Changing a nanobody against an alpha galactosidase domain

The target is an alpha galactosidase C-terminal beta sandwich domain-containing protein from a Bryobacterales bacterium.

Target sequence: MLIVAALLAALNSSASPCALAQWAMGRGEKPAVLDIAVMQVEERGAGPARLAWQDPDVEIWVRPLDDGETALMLVNRAKRPVSADVIWRELGLGEKRAILRVFDVLKRKNLGKVHGGFAHRLEAGSCALFRLEP

Starting nanobody, numbered sequentially along the chain: QVQLVESGGGLVQPGGSLRLSCAASGFTLTDADMYWVRQAPGKGPEWLSHMNADGSKIKYTDSVKGRFTISRDNAKNTLYLQMNSLKPDDTAVYYCVAFFLSEDETDYWGQGTQVTVSS

Structure prediction before any mutation:
């Protein structure tokens, strides 16, 4: 048991984007390999995640964080790359064309102030995780 | 260079107490979000406590709430974790982590200090 678990961990030395994002959203099991950026999102959770929007290919989940921030998870359920359109108003994240600061948690990238929303390309079966600050 | 050096770990009996220290250099503690994280054998890392940069917000994970206390001494540039009512399940390597919410959000970890709770 221990030898098999250690071997599997070595073969999968990094958790998948979806495993990390789901756990940060308060869903699924904690991955064996984490970084602090993902832990920070998980520990700042202020309520359950909700499915804010979907179509046959894409799910968009939001979770309230402390200090009025929001965690945003994009899920590509398709077996091909897709582009997900993230629109603040449609996700209940803004009134009067809100401006949010967007951080790509998994890529450790500050995308700056984003007006109204953005489009994000997702590889087949992949996920993305963002932190949104008003 | 940013460095974090943990100390104060050791062997302690159940119900005992330890105080961990994390000496920081190359930055001022008030510039980073500071975490205590532990990793038990065969398990993934678990955040325990968080103090934000200006010290206005302190959080604890449920399993340590009421038993562990995070604090810092800005004059010594040192973060602390007071651990009381220790249990065998607290056996782990304990890490101090500095997380910077800058443009590319970076993190730095100490080497860790071993805490062993057993009779």
């Amino acid at each position: 048991m221990l030898i098999v678990a250690a071997l599997l961990a070595a073969l999968n030395s990094s958790a998948s984007p979806c495993a990390l994002a789901q756990w940060a959203m308060g869903r699924g099991e904690k991955p064996a390999v984490l970084d602090i950026a993902v832990m920070q999102v998980e520990e700042r959770g202020a309520g359950p995640a909700r499915l804010a929007w979907q179509d046959p290919d894409v799910e968009i989940w939001v979770r309230p964080l402390d200090d009025g921030e929001t965690a945003l998870m994009l899920v590509n359920r398709a077996k091909r790359p897709v582009s997900a359109d993230v629109i603040w108003r449609e996700l209940g994240l803004g009134e009067k064309r809100a401006i949010l600061r967007v951080f790509d948690v998994l890529k450790r990238k500050n995308l700056g102030k984003v007006h109204g929303g953005f489009a994000h390309r997702l590889e087949a079966g992949s996920c993305a995780l963002f932190r949104l600050e008003p | 260079q940013v460095q974090l050096v943990e100390s104060g770990g050791g062997l302690v009996q159940p119900g005992g107490s330890l105080r961990l220290s994390c000496a920081a250099s190359g930055f001022t503690l008030t510039d980073a979000d500071m975490y205590w994280v532990r990793q038990a054998p065969g398990k993934g890392p678990e955040w325990l406590s968080h103090m934000n940069a200006d010290g206005s917000k302190i959080k604890y994970t449920d399993s340590v709430k009421g038993r562990f206390t995070i604090s810092r001494d800005n004059a010594k540039n040192t973060l602390y974790l007071q651990m009381n009512s220790l249990k065998p399940d607290d056996t782990a390597v304990y890490y101090c982590v500095a997380f910077f919410l800058s443009e590319d959000e970076t993190d730095y970890w100490g080497q860790g200090t071993q805490v062993t709770v057993s009779s």

All structures and binding outcomes here are computed predictions, not measurements.

1. The binder's Y35, in CDR1, lies against target helix residues I36, Q40 and E43 and hydrogen-bonds to E43. Is Y35->Q worth synthesizing for tighter binding? No, it is predicted to bind far worse than the starting design. No reliable binding position emerges. Glutamine can still form hydrogen bonds, so the missing flat ring is the likely problem.

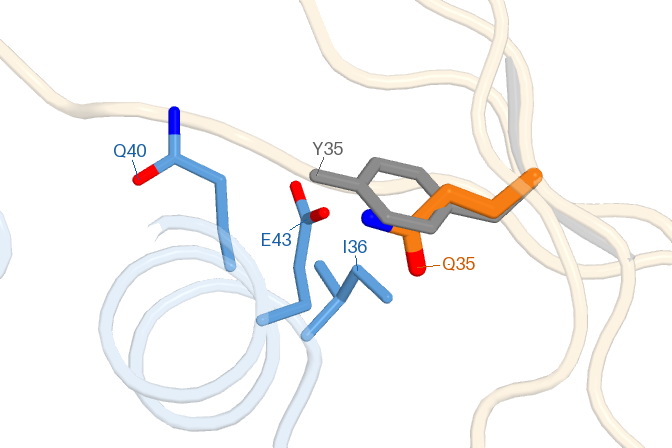
Y35->Q is overlaid on the earlier pose, with the old side chain gray, the new one orange and target I36, Q40 and E43 blue. These views use one predicted model apiece and draw its polar contacts as dashes; the description keeps to bonds found in a majority of the models.

2. Like Y35, the binder's V97 in CDR3 touches target I36. Does Y35->M with V97->L damage binding? It does; predicted binding suffers badly, and the mutant's placement is uncertain. Flexible methionine may be a poor substitute for a ring, or leucine may crowd I36.

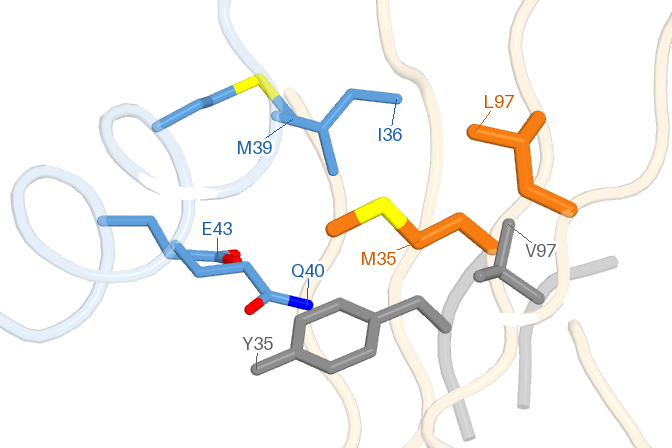
Y35->M and V97->L are shown with target I36, M39, Q40 and E43.

3. The binder's A53 in CDR2 has no lasting contact. In CDR3, E103 pairs backbone to backbone with target N110, while D107 touches target I36 and forms a salt bridge with R108. Is the combination of A53->P, E103->D and D107->Y deleterious? Yes, severely so in the prediction. The model cannot place it with confidence. Losing the negative charge beside R108 is the likeliest cause.

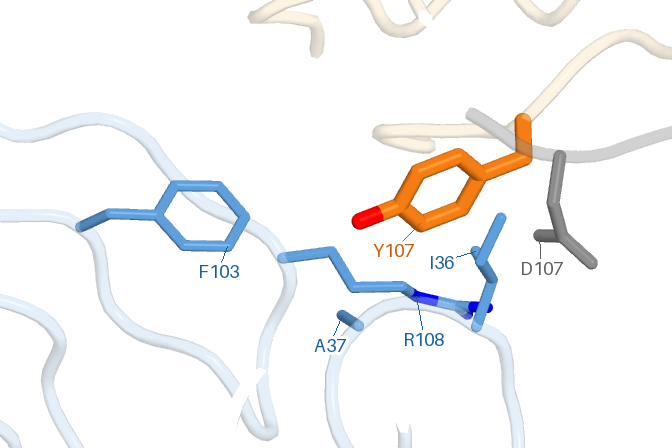
D107->Y is shown with target I36, A37, F103 and R108.

4. In CDR3, L101 grazes target Q40 and R131, S102 grazes N110, and D107 pairs with R108. How do L101->M, S102->A and D107->T affect binding strength? Predicted strength falls sharply, with no dependable pose. Neutral threonine cannot form the salt bridge, although the other changes may contribute.

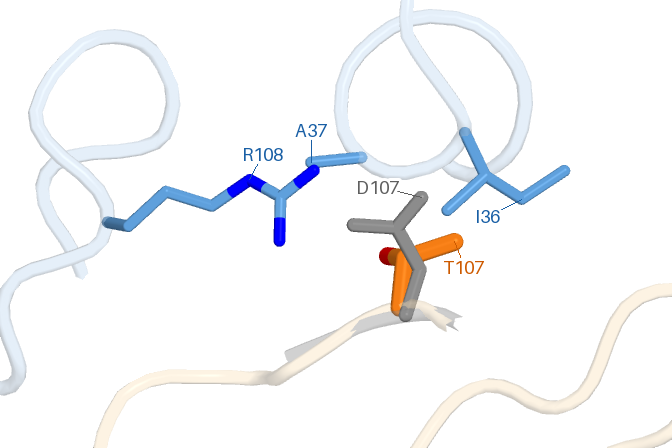
D107->T is overlaid on the earlier pose near target I36, A37 and R108.

5. K59 in CDR2 forms salt bridges with target E43 and D66 and hydrogen-bonds to the E43 backbone. In CDR3, E105 bridges to target R131 and bonds through its backbone to R108, which T106 only brushes. Is a mutant with K59->R, E105->D and T106->I worth making? No, its predicted binding is much weaker and its pose unresolved. Every charge is preserved, which suggests that side-chain length and shape also matter.

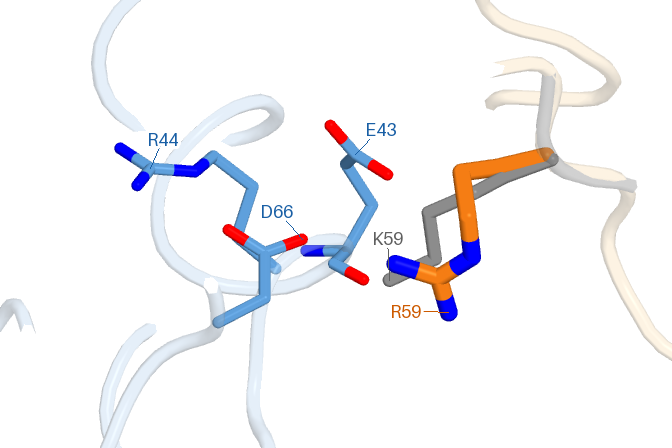
K59->R is overlaid on the earlier pose near target E43, R44 and D66.

6. The binder's E105 contacts the target strand residues R108 and R131. Does E105->S alone damage binding? It does; modelled binding suffers greatly, and no convincing complex forms. Serine probably gives up the salt bridge while offering too little surface to compensate.

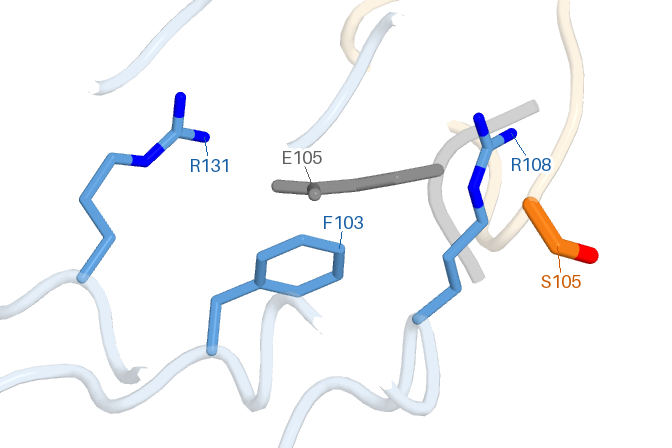
E105->S is shown with target F103, R108 and R131.

7. Aspartate has the same charge as the E105 that meets target R131, but is one carbon shorter. Is E105->D deleterious? Yes, predicted binding is weaker. D105 keeps the backbone bond to target R108 and rests against F103 and R108, while the binder's W47 gains contact with target M39. The R131 salt bridge disappears, probably because aspartate falls short of it.

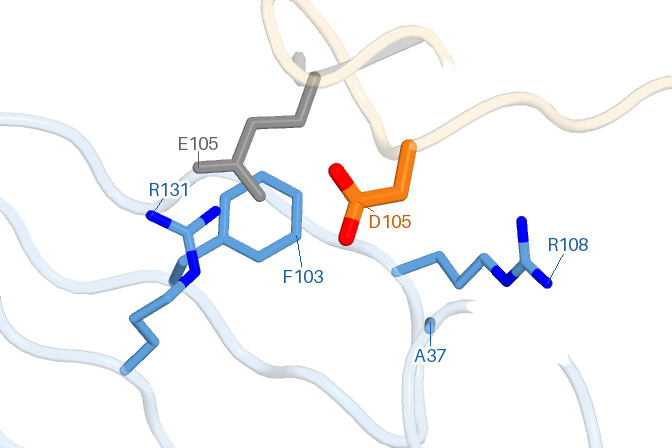
E105->D is shown with target A37, F103, R108 and R131.

8. The binder's L101 brushes target Q40 and R131, E103 bonds to the target N110 backbone, and D107 meets I36 and R108. What is the impact of L101->Q, E103->M and D107->S? Computed binding strength decreases. Q101 only skims target Q40, R44 and R131, and M103 makes no stable contact. S107 still touches target I36, and E105 gains target F103. The lost links to R108 and N110 plausibly outweigh that gain.

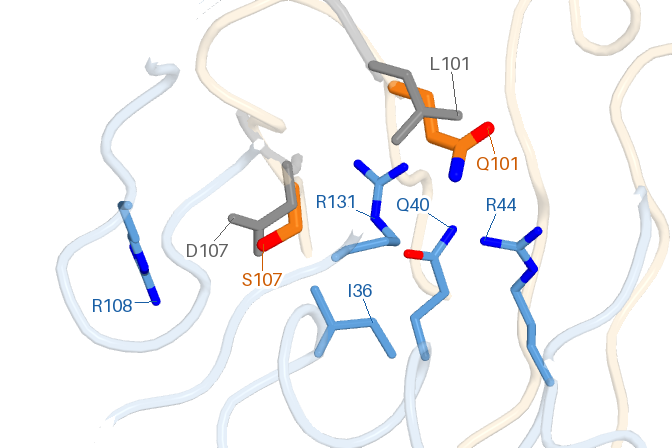
D107->S and L101->Q are shown with target I36, Q40, R44, R108 and R131.

9. F99 in CDR3 covers target I36, A37 and Q40, Y35 lies on the same helix, and K59 pairs with target E43 and D66. Is Y35->T with K59->I and F99->I worth synthesizing? No, it is expected to bind far worse, and its position is indeterminate. Two rings and a positive charge go at once, so the loss cannot be assigned to any one.

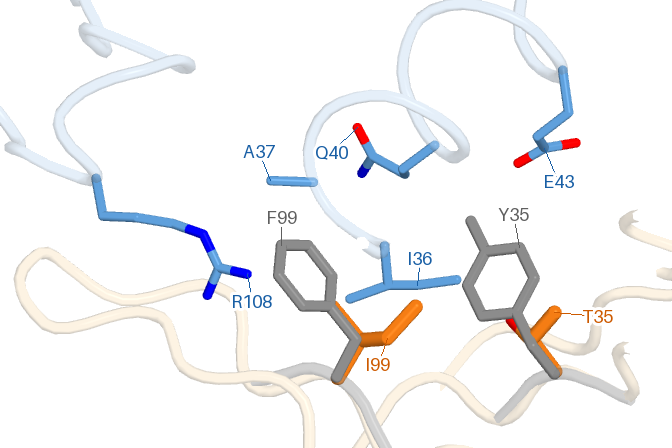
F99->I and Y35->T are overlaid on the earlier pose near target I36, A37, Q40, E43 and R108.

10. N52 in CDR2 has no consistent contact, whereas D107 meets target I36 and R108. Does N52->T with D107->Y damage binding? It does; predicted binding drops steeply, without a trustworthy pose. D107->Y is shared with mutant 3, strengthening the suspicion that a bulky, neutral residue fits poorly here.

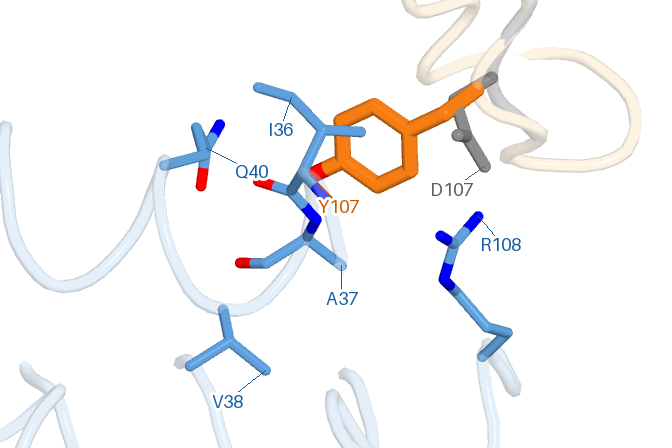
D107->Y is overlaid on the earlier pose near target I36, A37, V38, Q40 and R108.

11. The binder's F99 and D107 both touch target I36, with F99 also covering A37 and Q40 and D107 pairing with R108. Is F99->W with D107->L deleterious? Yes, strongly so by prediction, and the mutant has no settled placement. Tryptophan may be too large, but the missing salt bridge could be explanation enough.

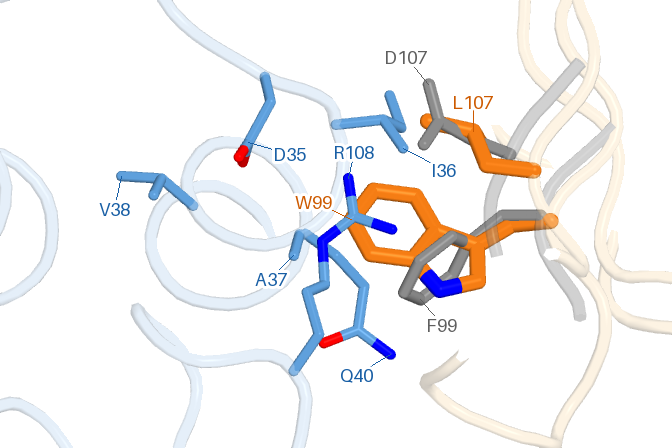
F99->W and D107->L are overlaid on the earlier pose near target I36, A37, Q40 and R108.

12. The binder's F99 ring rests on target I36, A37 and Q40. What does F99->Y alone do to binding strength? Predicted strength increases, and this mutant becomes the running best. Y99 covers the same three residues, while the binder's W47 gains target M39 and E105 gains target F103. The hydroxyl has no evident partner, so the contacts only partly explain the improvement.

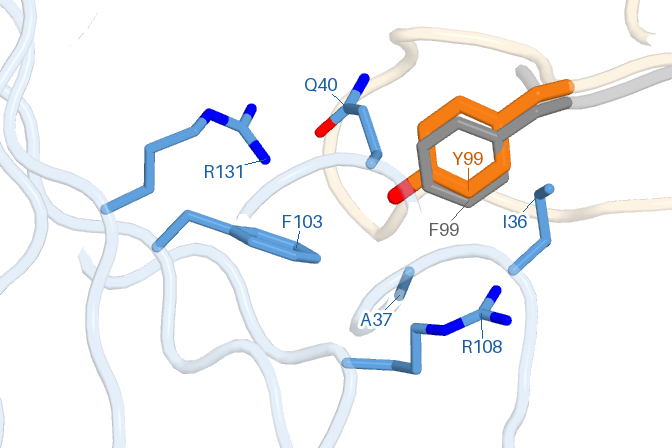
F99->Y is shown with target I36, A37, Q40, F103, R108 and R131.

13. In the running best, Y35 meets target I36, Q40 and E43, and the E103 backbone bonds to target N110. E105 contacts target F103, R108 and R131. Is Y35->H with E103->D and E105->L worth synthesizing? Likely yes; predicted binding improves, and all three changes carry forward. The pose shifts, with H35 lying on target I36 and Q40 and hydrogen-bonding to Q40, while D103 has no lasting contact. L105 keeps the backbone bond to target R108 and nestles among A37, F103, V105, R108 and K109. The binder's D33 gains a hydrogen bond to target Q40 and V37 reaches target L34, while P45 loses target K30 and M39 and W47 loses E42. Leucine's nonpolar packing may more than replace the R131 salt bridge, but no change is isolated.

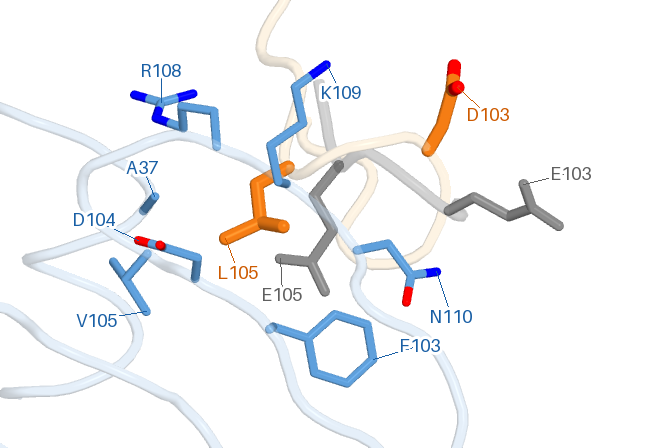
E105->L and E103->D are shown with target A37, F103, V105, R108, K109 and N110.

14. K57 in CDR2 forms a salt bridge with target D67 and sits near the like-charged R44. Does K57->R damage binding? It doesn't; predicted binding is about the same, and the running best keeps K57. Arginine pairs with and rests on target D66 instead, still close to R44. One salt bridge seems simply to replace another.

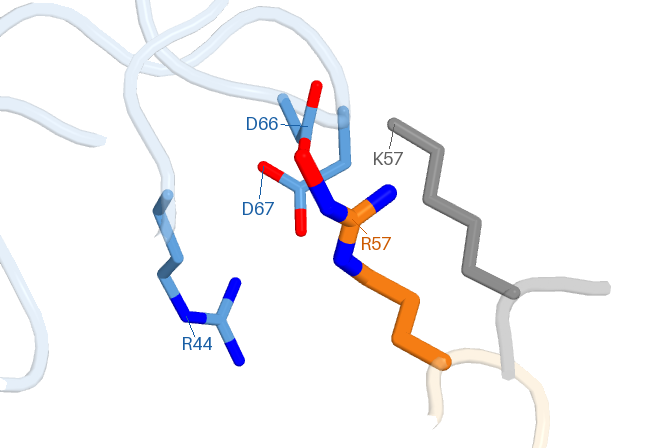
K57->R is shown with target R44, D66 and D67.

15. In CDR2, H50 hydrogen-bonds to target E43, and A53 has no regular contact. Is H50->Y with A53->P deleterious? No, it is predicted to be advantageous, and both changes join the running best. Y50 only grazes target Q40, E43 and R44, P53 stays free of the target, and K59 loses its bond to the target E43 backbone. These contacts do not explain the gain, though proline might stiffen the loop.

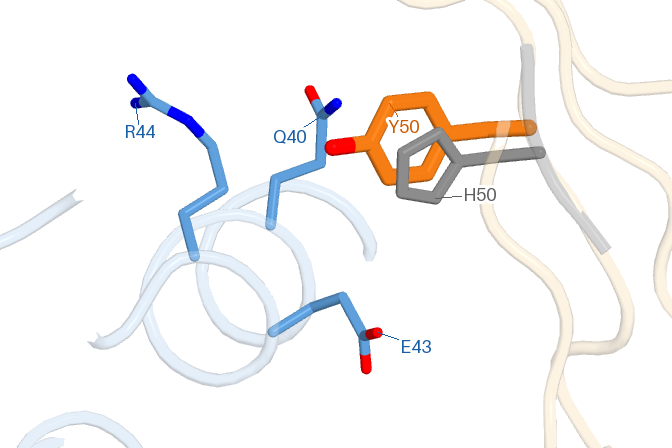
H50->Y is shown with target Q40, E43 and R44.

16. The binder's H35 now rests on target I36 and Q40. What is the impact of H35->F? Predicted binding strength decreases. F35 touches the same pair, and the binder's W109 gains target L34. K57 trades its salt bridge with target D67 for a bond to the E43 backbone, L101 loses target F103, and D104 loses packing against target K109. A wholly nonpolar ring may sit differently beside Q40 and disturb these distant contacts.

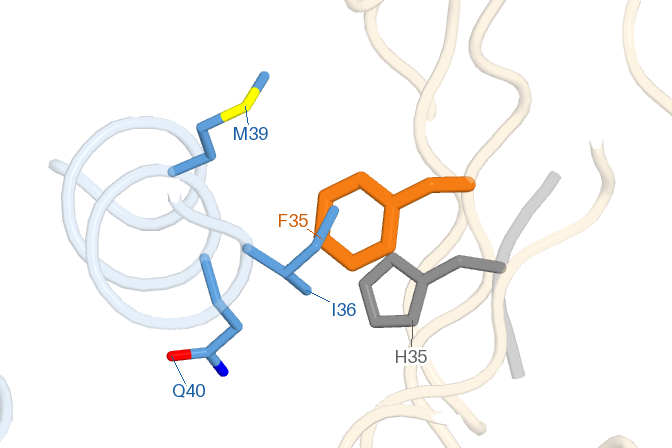
H35->F is shown with target I36, M39 and Q40.

17. D33 in CDR1 lies against target Q40. Is D33->Q worth synthesizing? No, it is predicted to bind far worse. Q33 hydrogen-bonds to target Q40, and the L101 backbone bonds to target R131. However, H35 loses Q40, and L101 no longer packs against target F103 or R131. The longer, neutral side chain probably displaces packing worth more than the new bonds.

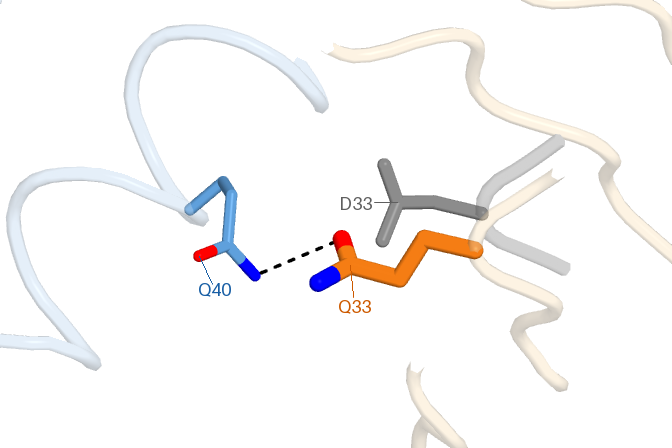
D33->Q is shown with target Q40.

18. The binder's D33 touches target Q40, K57 pairs with target D66 and D67, and Y99 covers target I36, A37 and Q40. Do D33->S, K57->Q and Y99->D together damage binding? They do; computed binding suffers heavily, with no credible pose. Placing a charge against I36 and A37 is a plausible cause, as is losing the salt bridges.

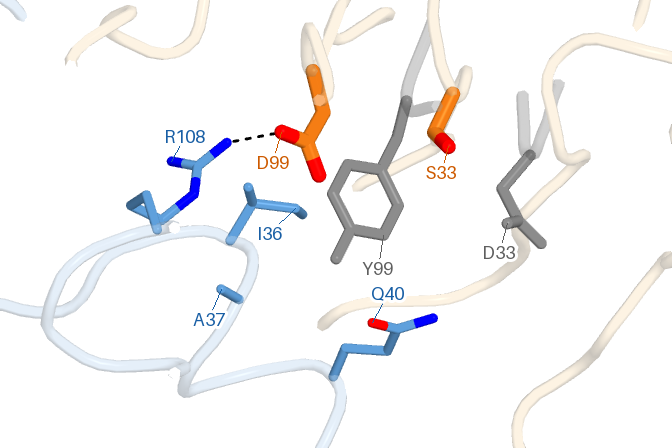
Y99->D and D33->S are shown with target I36, A37, Q40 and R108.

The overall best is mutant 15, which carries Y35->H, H50->Y, A53->P, F99->Y, E103->D and E105->L. It is predicted to bind far better than the start, with a confidently modelled interface.

Final sequence: QVQLVESGGGLVQPGGSLRLSCAASGFTLTDADMHWVRQAPGKGPEWLSYMNPDGSKIKYTDSVKGRFTISRDNAKNTLYLQMNSLKPDDTAVYYCVAYFLSDDLTDYWGQGTQVTVSS

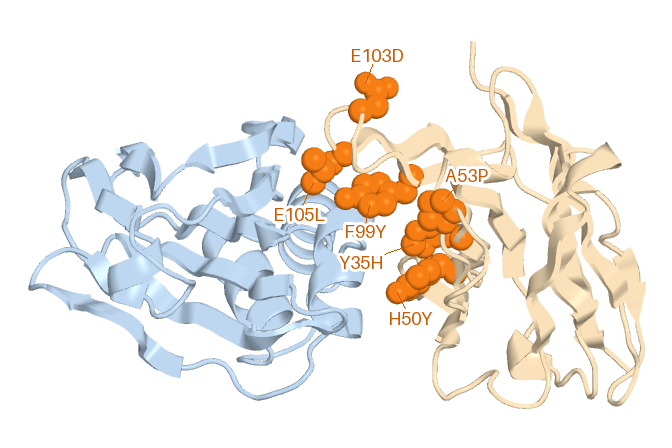
The final complex shows the target in pale blue, the binder in pale orange and the side chains that differ from the start as orange spheres.

The predictions favor rings with a polar group against the target helix at I36, A37 and Q40: histidine at binder position 35 and tyrosine at 99, with a short aspartate at 33. The binder's framework residues V37, P45 and W47 cover target L34, with W47 extending to M39 and E43.

On the target strands, the predictions favor nonpolar packing around F103, supplied by binder L101 and L105. Charge pairing completes the interface, with binder D107 against target R108, D104 against K109, and a positive residue at 57 facing D66 and D67. Binder Y50 and P53 are favored as a pair, for unclear reasons.

The changes to avoid are glutamine at 33, glutamine or phenylalanine at 35, and serine or aspartate at 105. Every mutant that replaces D107 or K59, or removes the ring at 99, is also predicted to bind worse, although each carries other changes too.